Mutations in a minibinder against a Streptomyces VCBS repeat-containing protein

The target is a VCBS repeat-containing protein from an unclassified Streptomyces, possibly a single domain of it.

Target sequence: MNITGGSRTGHDFTGDGVDDVAGVNADGLLRIYRNNAGSLSGDDVGPGWTAMDKVAAGDFTGDGKADIVAANNTTGDLNLYTSNGSGISSTTKIGSNWGGITKLTLSDIDNDGKDDVVAINGSTGDLLQYTSTGTSLKSGVEIGHGWSTMQHLI

Starting binder sequence: DEVIPLGGGVEIRIPKEPGPLAVIRAANVFIRYLESMARVRVSPEERRLAAERAEELVRRLRERLPRKRAERLARRIDRKYRRFLRSQ

Structure prediction before any mutation:
Amino acid sequence: MNITGGSRTGHDFTGDGVDDVAGVNADGLLRIYRNNAGSLSGDDVGPGWTAMDKVAAGDFTGDGKADIVAANNTTGDLNLYTSNGSGISSTTKIGSNWGGITKLTLSDIDNDGKDDVVAINGSTGDLLQYTSTGTSLKSGVEIGHGWSTMQHLI
Amino acid sequence: DEVIPLGGGVEIRIPKEPGPLAVIRAANVFIRYLESMARVRVSPEERRLAAERAEELVRRLRERLPRKRAERLARRIDRKYRRFLRSQ
């Protein structure tokens, strides 16, 4: 089993109070590995997930279950993938023109109980916050500059 | 906007007359910076600025937020800053 990614802090995709593992393998397949008494079992989410630094997990909707946000390099779309506890229950485009983003993460930057999108534009060096509405993003706010040199955004 | 330098050309941006939300955001950005930089060795300048910005952001939180909220976030900054120092 090849696992090329995963959450360092763990995320509870199922809402069962135990953190699960998500990863994108070398073939671009995203899988959620449920933690069942220390044993991991994998459920396929789907193919097309080729860049881990453009995929983030966190509670975007504020419902207590981890969601996934990902930027597609070819289309420039930013997509939200919500979990129903056993797999992705909906897929929604929440942004466009994300081709310049080199790093993104989900974090509750404004302490409102929903994780926001925090992103680095690699061309400008801007650090941008996009507040979650639970179903979409508010307009971006520049909250930093010079961040293109950061190798990791946790 | 006001610039809060972190060293190495990295900076946080905050409005010149920040409301409570803007100070919360700056504090959380700084925490993410400390978490990220705990993974690498920083320059003496970056280490000095981290200390100064931790104190500055705690002061700003106390000026703009109710005491309980300010202290909760201030304690989080202190914990992340101490972990950052241990990593160096």
């Amino acid at each position: 089993m090849n696992i090329t990614g995963g959450s360092r802090t763990g995320h509870d995709f199922t809402g069962d109070g135990v953190d699960d593992v998500a990863g994108v393998n070398a073939d671009g397949l995203l899988r959620i590995y449920r933690n069942n008494a220390g044993s991991l079992s994998g459920d396929d989410v789907g193919p097309g997930w080729t860049a881990m630094d453009k995929v983030a997990a966190g509670d975007f909707t504020g419902d207590g279950k981890a969601d996934i946000v990902a930027a597609n390099n070819t289309t420039g779309d930013l997509n939200l993938y919500t979990s129903n506890g056993s797999g992705i229950s909906s897929t929604t485009k929440i942004g466009s023109n994300w081709g310049g983003i080199t790093k993104l993460t989900l974090s509750d930057i404004d302490n409102d109980g929903k994780d926001d999108v925090v992103a680095i534009n690699g061309s400008t060096g801007d650090l941008l916050q996009y507040t979650s509405t639970g179903t979409s993003l508010k307009s971006g706010v520049e909250i930093g500059h010079g961040w293109s040199t950061m190798q990791h955004l946790i | 906007d006001e610039v809060i330098p972190l060293g190495g050309g990295v900076e946080i941006r905050i409005p010149k007359e920040p409301g409570p939300l803007a100070v919360i955001r700056a504090a959380n950005v700084f925490i993410r910076y400390l978490e990220s930089m705990a993974r690498v060795r920083v320059s003496p300048e970056e280490r000095r600025l981290a200390a100064e910005r931790a104190e500055e952001l705690v002061r700003r939180l106390r000026e703009r937020l109710p005491r309980k909220r300010a202290e909760r976030l201030a304690r989080r900054i202190d914990r992340k800053y101490r972990r950052f120092l241990r990593s160096q």

All structures and binding effects described here are computed, and none is measured.

The first variant changes V to T at position 3, in the binder's first strand, where valine makes no lasting contact with the target. The mutation is predicted to be helpful and enters the working design. Threonine makes no lasting contact either. Elsewhere, binder E35 takes over from R32 against target I154, but the contacts do not explain the gain.

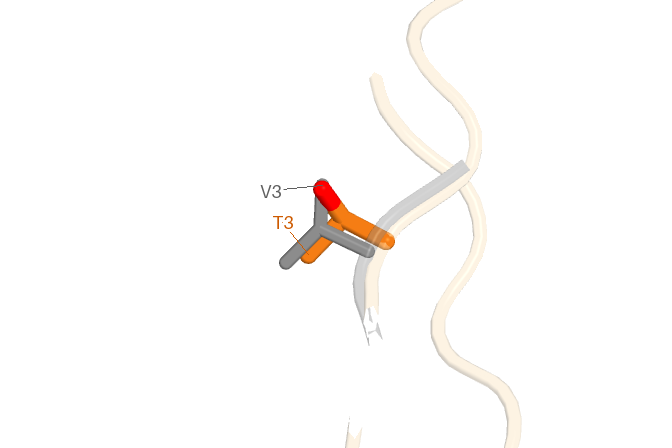
V to T at position 3, with no target residue near enough to draw; close-ups show the old side chain in gray, the new in orange and target residues in blue. Each close-up shows one of several predicted models, with close polar atoms joined by dashes; the text goes by what most predictions agree on, which may be fewer bonds.

In the binder's second strand, V10 rests against target W147. Changing V to A at position 10 is predicted to be harmful, so valine stays. Alanine still touches W147, and binder L6 now leans on it too, but in this setting the smaller side chain may cover the ring less well.

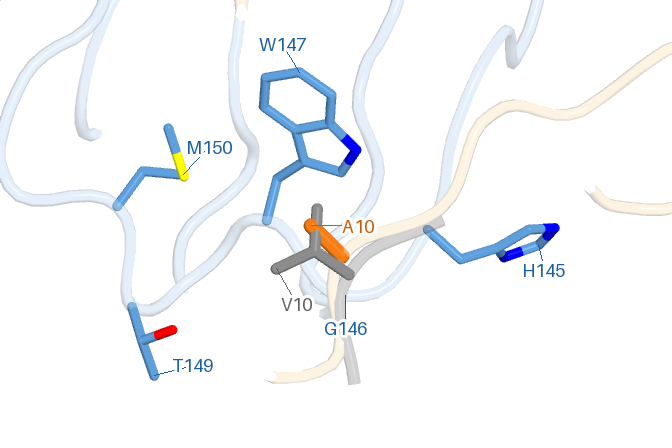
V to A at position 10, with target H145, G146, W147, T149 and M150.

The next variant changes S to H at position 36, in the binder's first helix, where serine hydrogen bonds to the backbone of target H152 and I154. The prediction is that this is harmful. Histidine lies against target M150 and L153 without those bonds, and binder E35 and R39 lose their contacts with the target's end. The bulky ring probably displaces a segment that a small hydroxyl holds close.

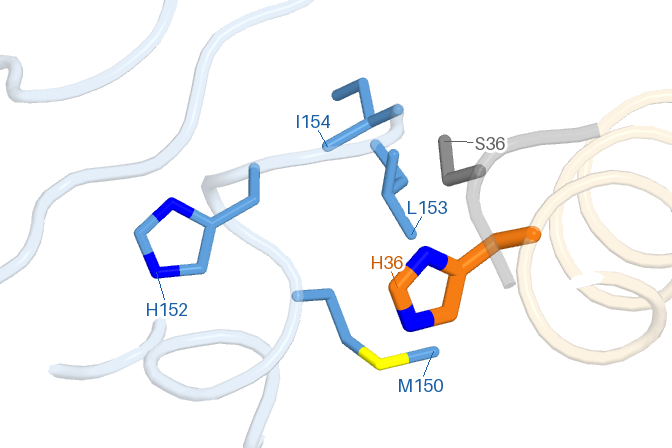
S to H at position 36, with target M150, H152, L153 and I154.

Changing V to S at position 10 again replaces the valine lying on target W147. This is predicted to be very harmful. Serine keeps a contact with W147 and hydrogen bonds to the backbone of target G146, which apparently does not make up for placing a small polar group beside the aromatic ring.

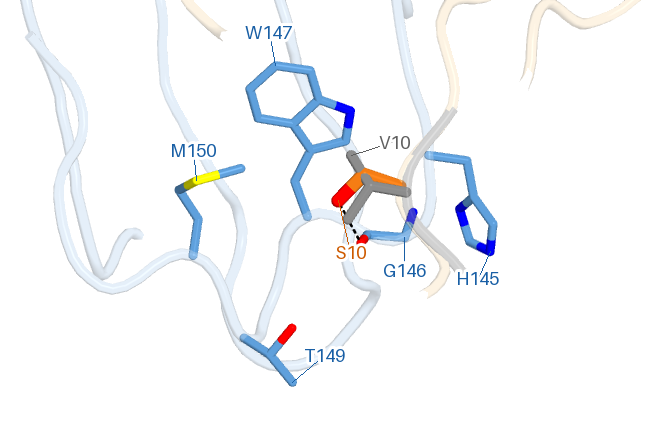
V to S at position 10, with target H145, G146, W147, T149 and M150.

Binder E11, also in the second strand, pairs backbone to backbone with target H145, rests against it, and bonds through its backbone to W147. A change of E to W at position 11 is predicted to be strongly harmful. These contacts all survive, but the binder's helix loses those of R25 with target I109, Y33 with M150 and E35 with I154. The large indole may shift how the whole binder sits.

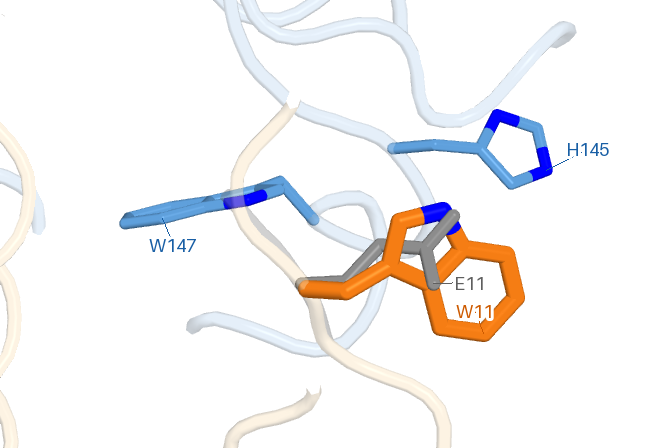
E to W at position 11, with target H145 and W147.

The mutation L to M at position 6 affects a first-strand residue that only grazes target W147. It is predicted to be harmful. Methionine makes no steady contact, and although binder R32 gains a bond to the backbone of target G6, binder Y33 loses target M150. Branched leucine may support the nearby nonpolar packing better than flexible methionine.

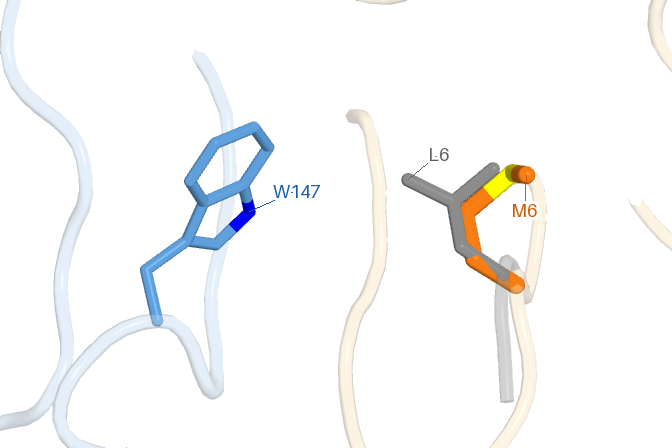
L to M at position 6, with target W147.

In the binder's helix, E35 lies against target I154. Shortening it, E to D at position 35, is predicted to be helpful, and the working design takes the aspartate. The contact with I154 remains, and binder R32 regains a hydrogen bond to that residue's backbone. The shorter acid may leave more room around the target's last residue.

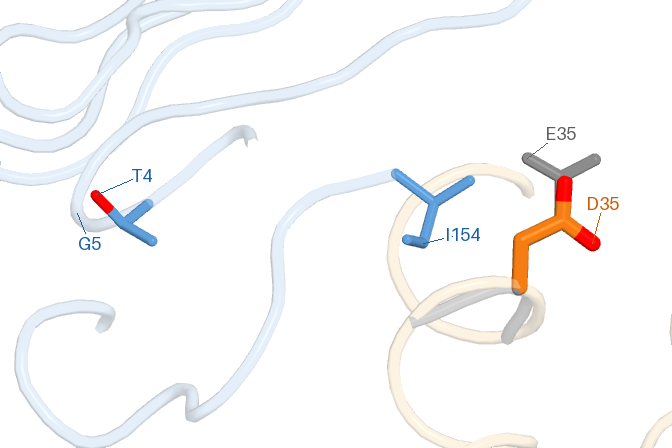
E to D at position 35, with target T4, G5 and I154.

The next variant changes R to I at position 32, where the helix arginine hydrogen bonds to target S107 and the backbone of I154. This mutation is predicted to be helpful and is carried forward. Isoleucine gives up both bonds and settles against target S107 and V118, while binder R25 forms a salt bridge with target D110. A compact nonpolar side chain probably suits this largely hydrophobic patch better than a charge that is costly to bury.

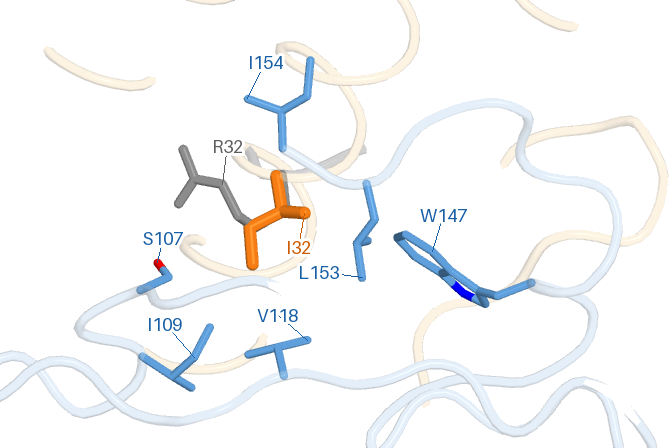
R to I at position 32, with target S107, I109, V118, W147, L153 and I154.

Besides bridging to target D110, binder R25 lies along target I109. Changing R to A at position 25 is predicted to be harmless, with no gain, so arginine stays. Alanine only brushes I109, the salt bridge is gone, and binder L21 loses D110. These contacts seem to contribute little overall.

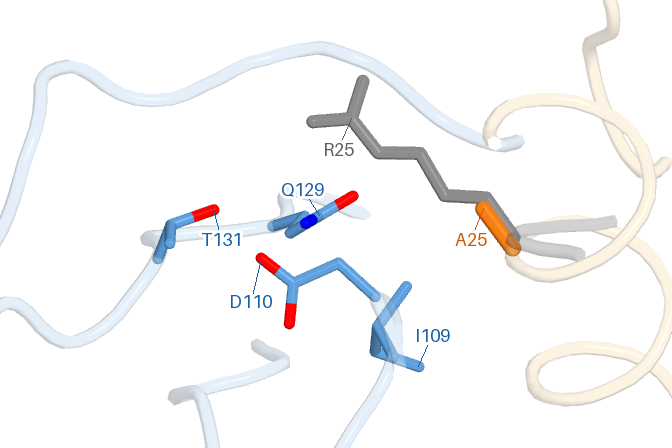
R to A at position 25, with target I109, D110, Q129 and T131.

The mutation V to A at position 10 now returns in a working design that has D35 and I32, and whose valine touches both target W147 and M150. This time it is predicted to be harmless, though not adopted. As before, alanine and binder L6 both touch W147. The improved helix may make the design less dependent on this valine, although the contacts do not settle the point.

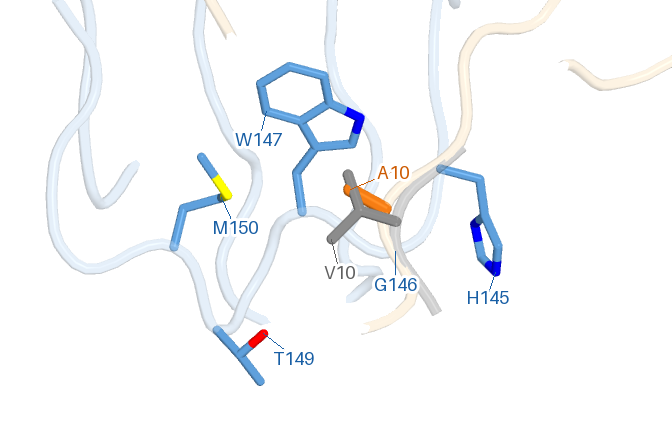
V to A at position 10 in the later working design, with target H145, G146, W147, T149 and M150.

Another variant changes R to Q at position 25, replacing the arginine that meets target I109 and D110. The predicted effect is neutral, and the working design is unchanged. Glutamine touches both residues without a salt bridge, suggesting that the positive charge is dispensable.

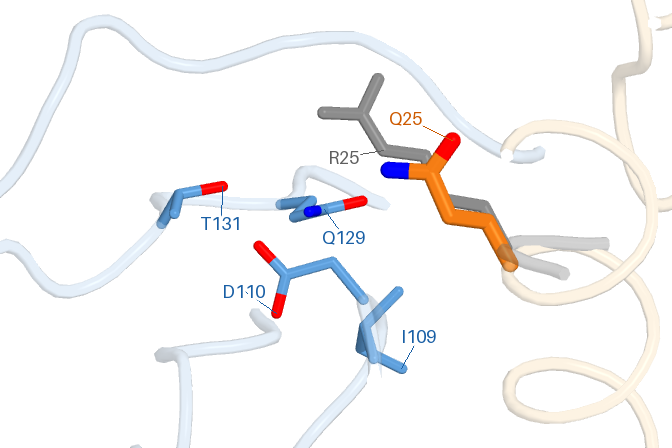
R to Q at position 25, with target I109, D110, Q129 and T131.

A change of R to E at position 25 reverses the charge facing target I109 and D110. It is predicted to be harmless, and arginine is retained. Glutamate touches both, despite bringing its negative charge near that of D110. Exposure to water may soften the repulsion.

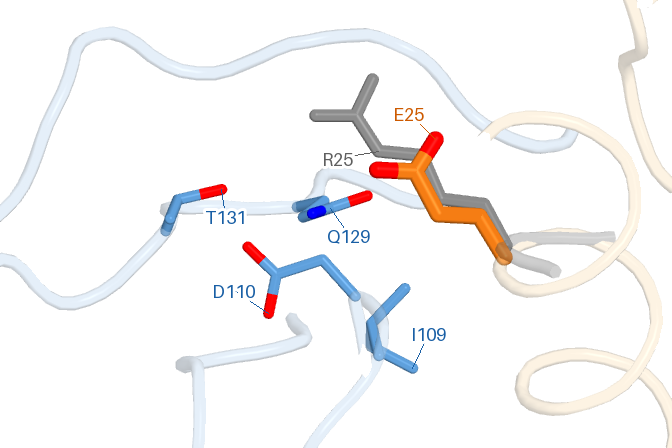
R to E at position 25, with target I109, D110, Q129 and T131.

Binder Y33 sits in the helix against target W147 and M150. Changing Y to F at position 33 is predicted to make no real difference, and tyrosine remains. Phenylalanine keeps both contacts, so the ring probably does the work and the hydroxyl adds little.

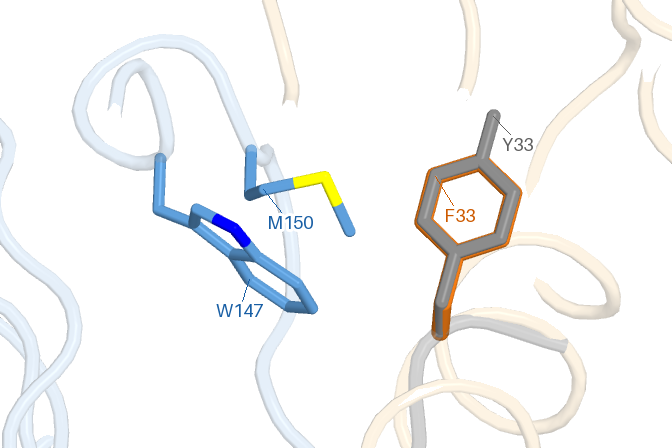
Y to F at position 33, with target W147 and M150.

The next variant changes V to R at position 10, where valine meets target W147 and M150. The mutation is predicted to be harmless but no improvement, and is left out. Arginine leaves W147, runs along target G146 and M150, and hydrogen bonds to the side chain and backbone of T149. Binder L6 moves onto W147, while E11 and R13 gain contacts with target H145 and G144. The new interactions may simply balance the lost one.

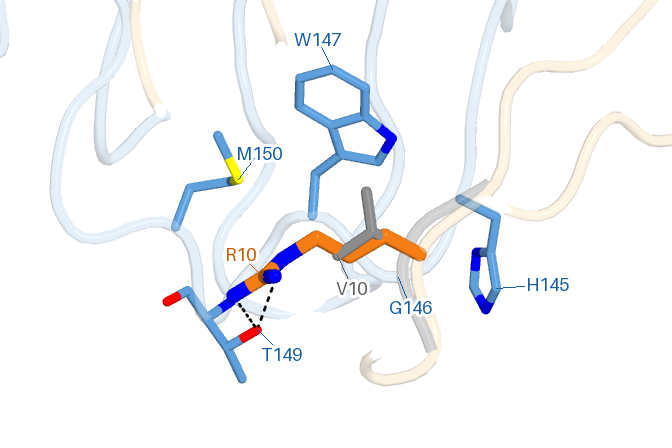
V to R at position 10, with target H145, G146, W147, T149 and M150.

Early in the binder's helix, L21 touches target D110. For L to M at position 21 the prediction is neutral, so leucine stays. Methionine makes the same contact, and an aspartate presumably has little preference between two similar nonpolar neighbors.

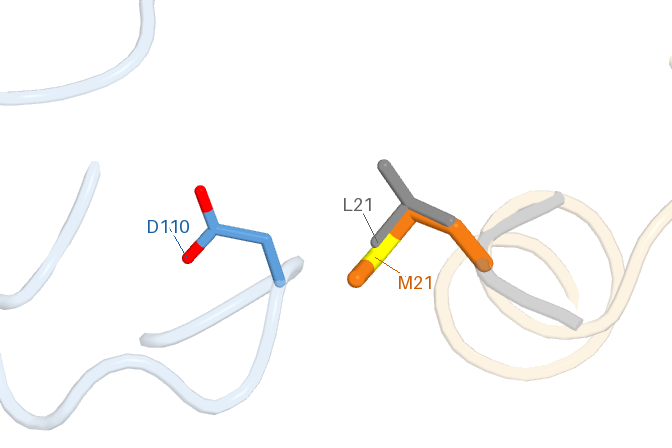
L to M at position 21, with target D110.

The mutation V to P at position 29 replaces a helix residue seated on target I143 and W147. It is predicted to be very harmful and is not kept. Proline only skims target L127, I143 and W147. Binder I12 gains a contact with W147, but binder L21, I24 and R25 lose theirs with target D110, N111 and I109, respectively. Lacking a backbone amide hydrogen, proline probably distorts the helix as well as weakening the packing.

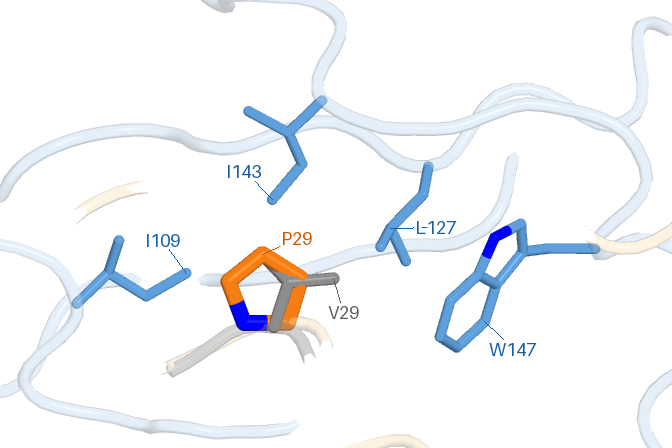
V to P at position 29, with target I109, L127, I143 and W147.

The best design overall combines V to T at position 3, E to D at position 35 and R to I at position 32. It is predicted to be far better than the starting binder, and its interface is modelled with confidence.

Final binder sequence: DETIPLGGGVEIRIPKEPGPLAVIRAANVFIIYLDSMARVRVSPEERRLAAERAEELVRRLRERLPRKRAERLARRIDRKYRRFLRSQ

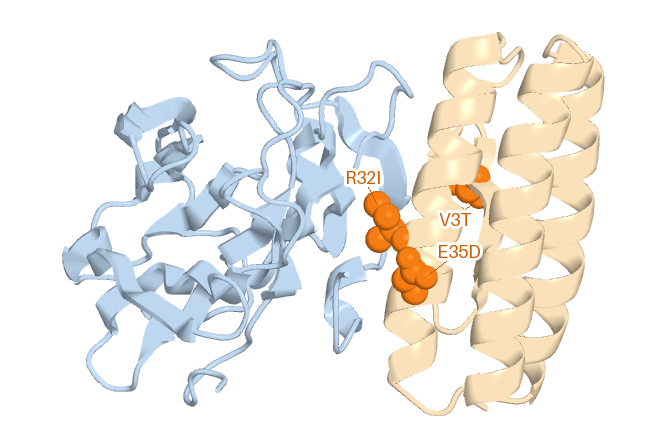
The whole final complex, with the target in pale blue, the binder in pale orange and side chains that differ from the start as orange spheres.

Against this target, the predictions favor a helix that presents nonpolar side chains to a hydrophobic patch: valine at binder position 29 on target I143 and W147, isoleucine at 32 on S107 and V118, and an aromatic ring at 33 on W147 and M150. Beside it, binder E11 and R13 pair with the backbone of target H145 and I143, and R13 forms a salt bridge with E142. Binder N28 bonds to target D108, I109 and N111, though neither N28 nor R13 is tested by mutation. Near target H152 and I154, the predictions favor a small hydrogen-bonding serine at binder position 36 and a short acid at 35. Threonine at 3 and leucine at 6 are preferred despite little direct contact.

Binder position 25 tolerates small, neutral or oppositely charged residues, and 21 accepts methionine. Valine is the dependable choice at 10, where alanine and arginine appear harmless in the later design. The predictions argue against serine at 10, tryptophan at 11, histidine at 36 and proline within the helix at 29.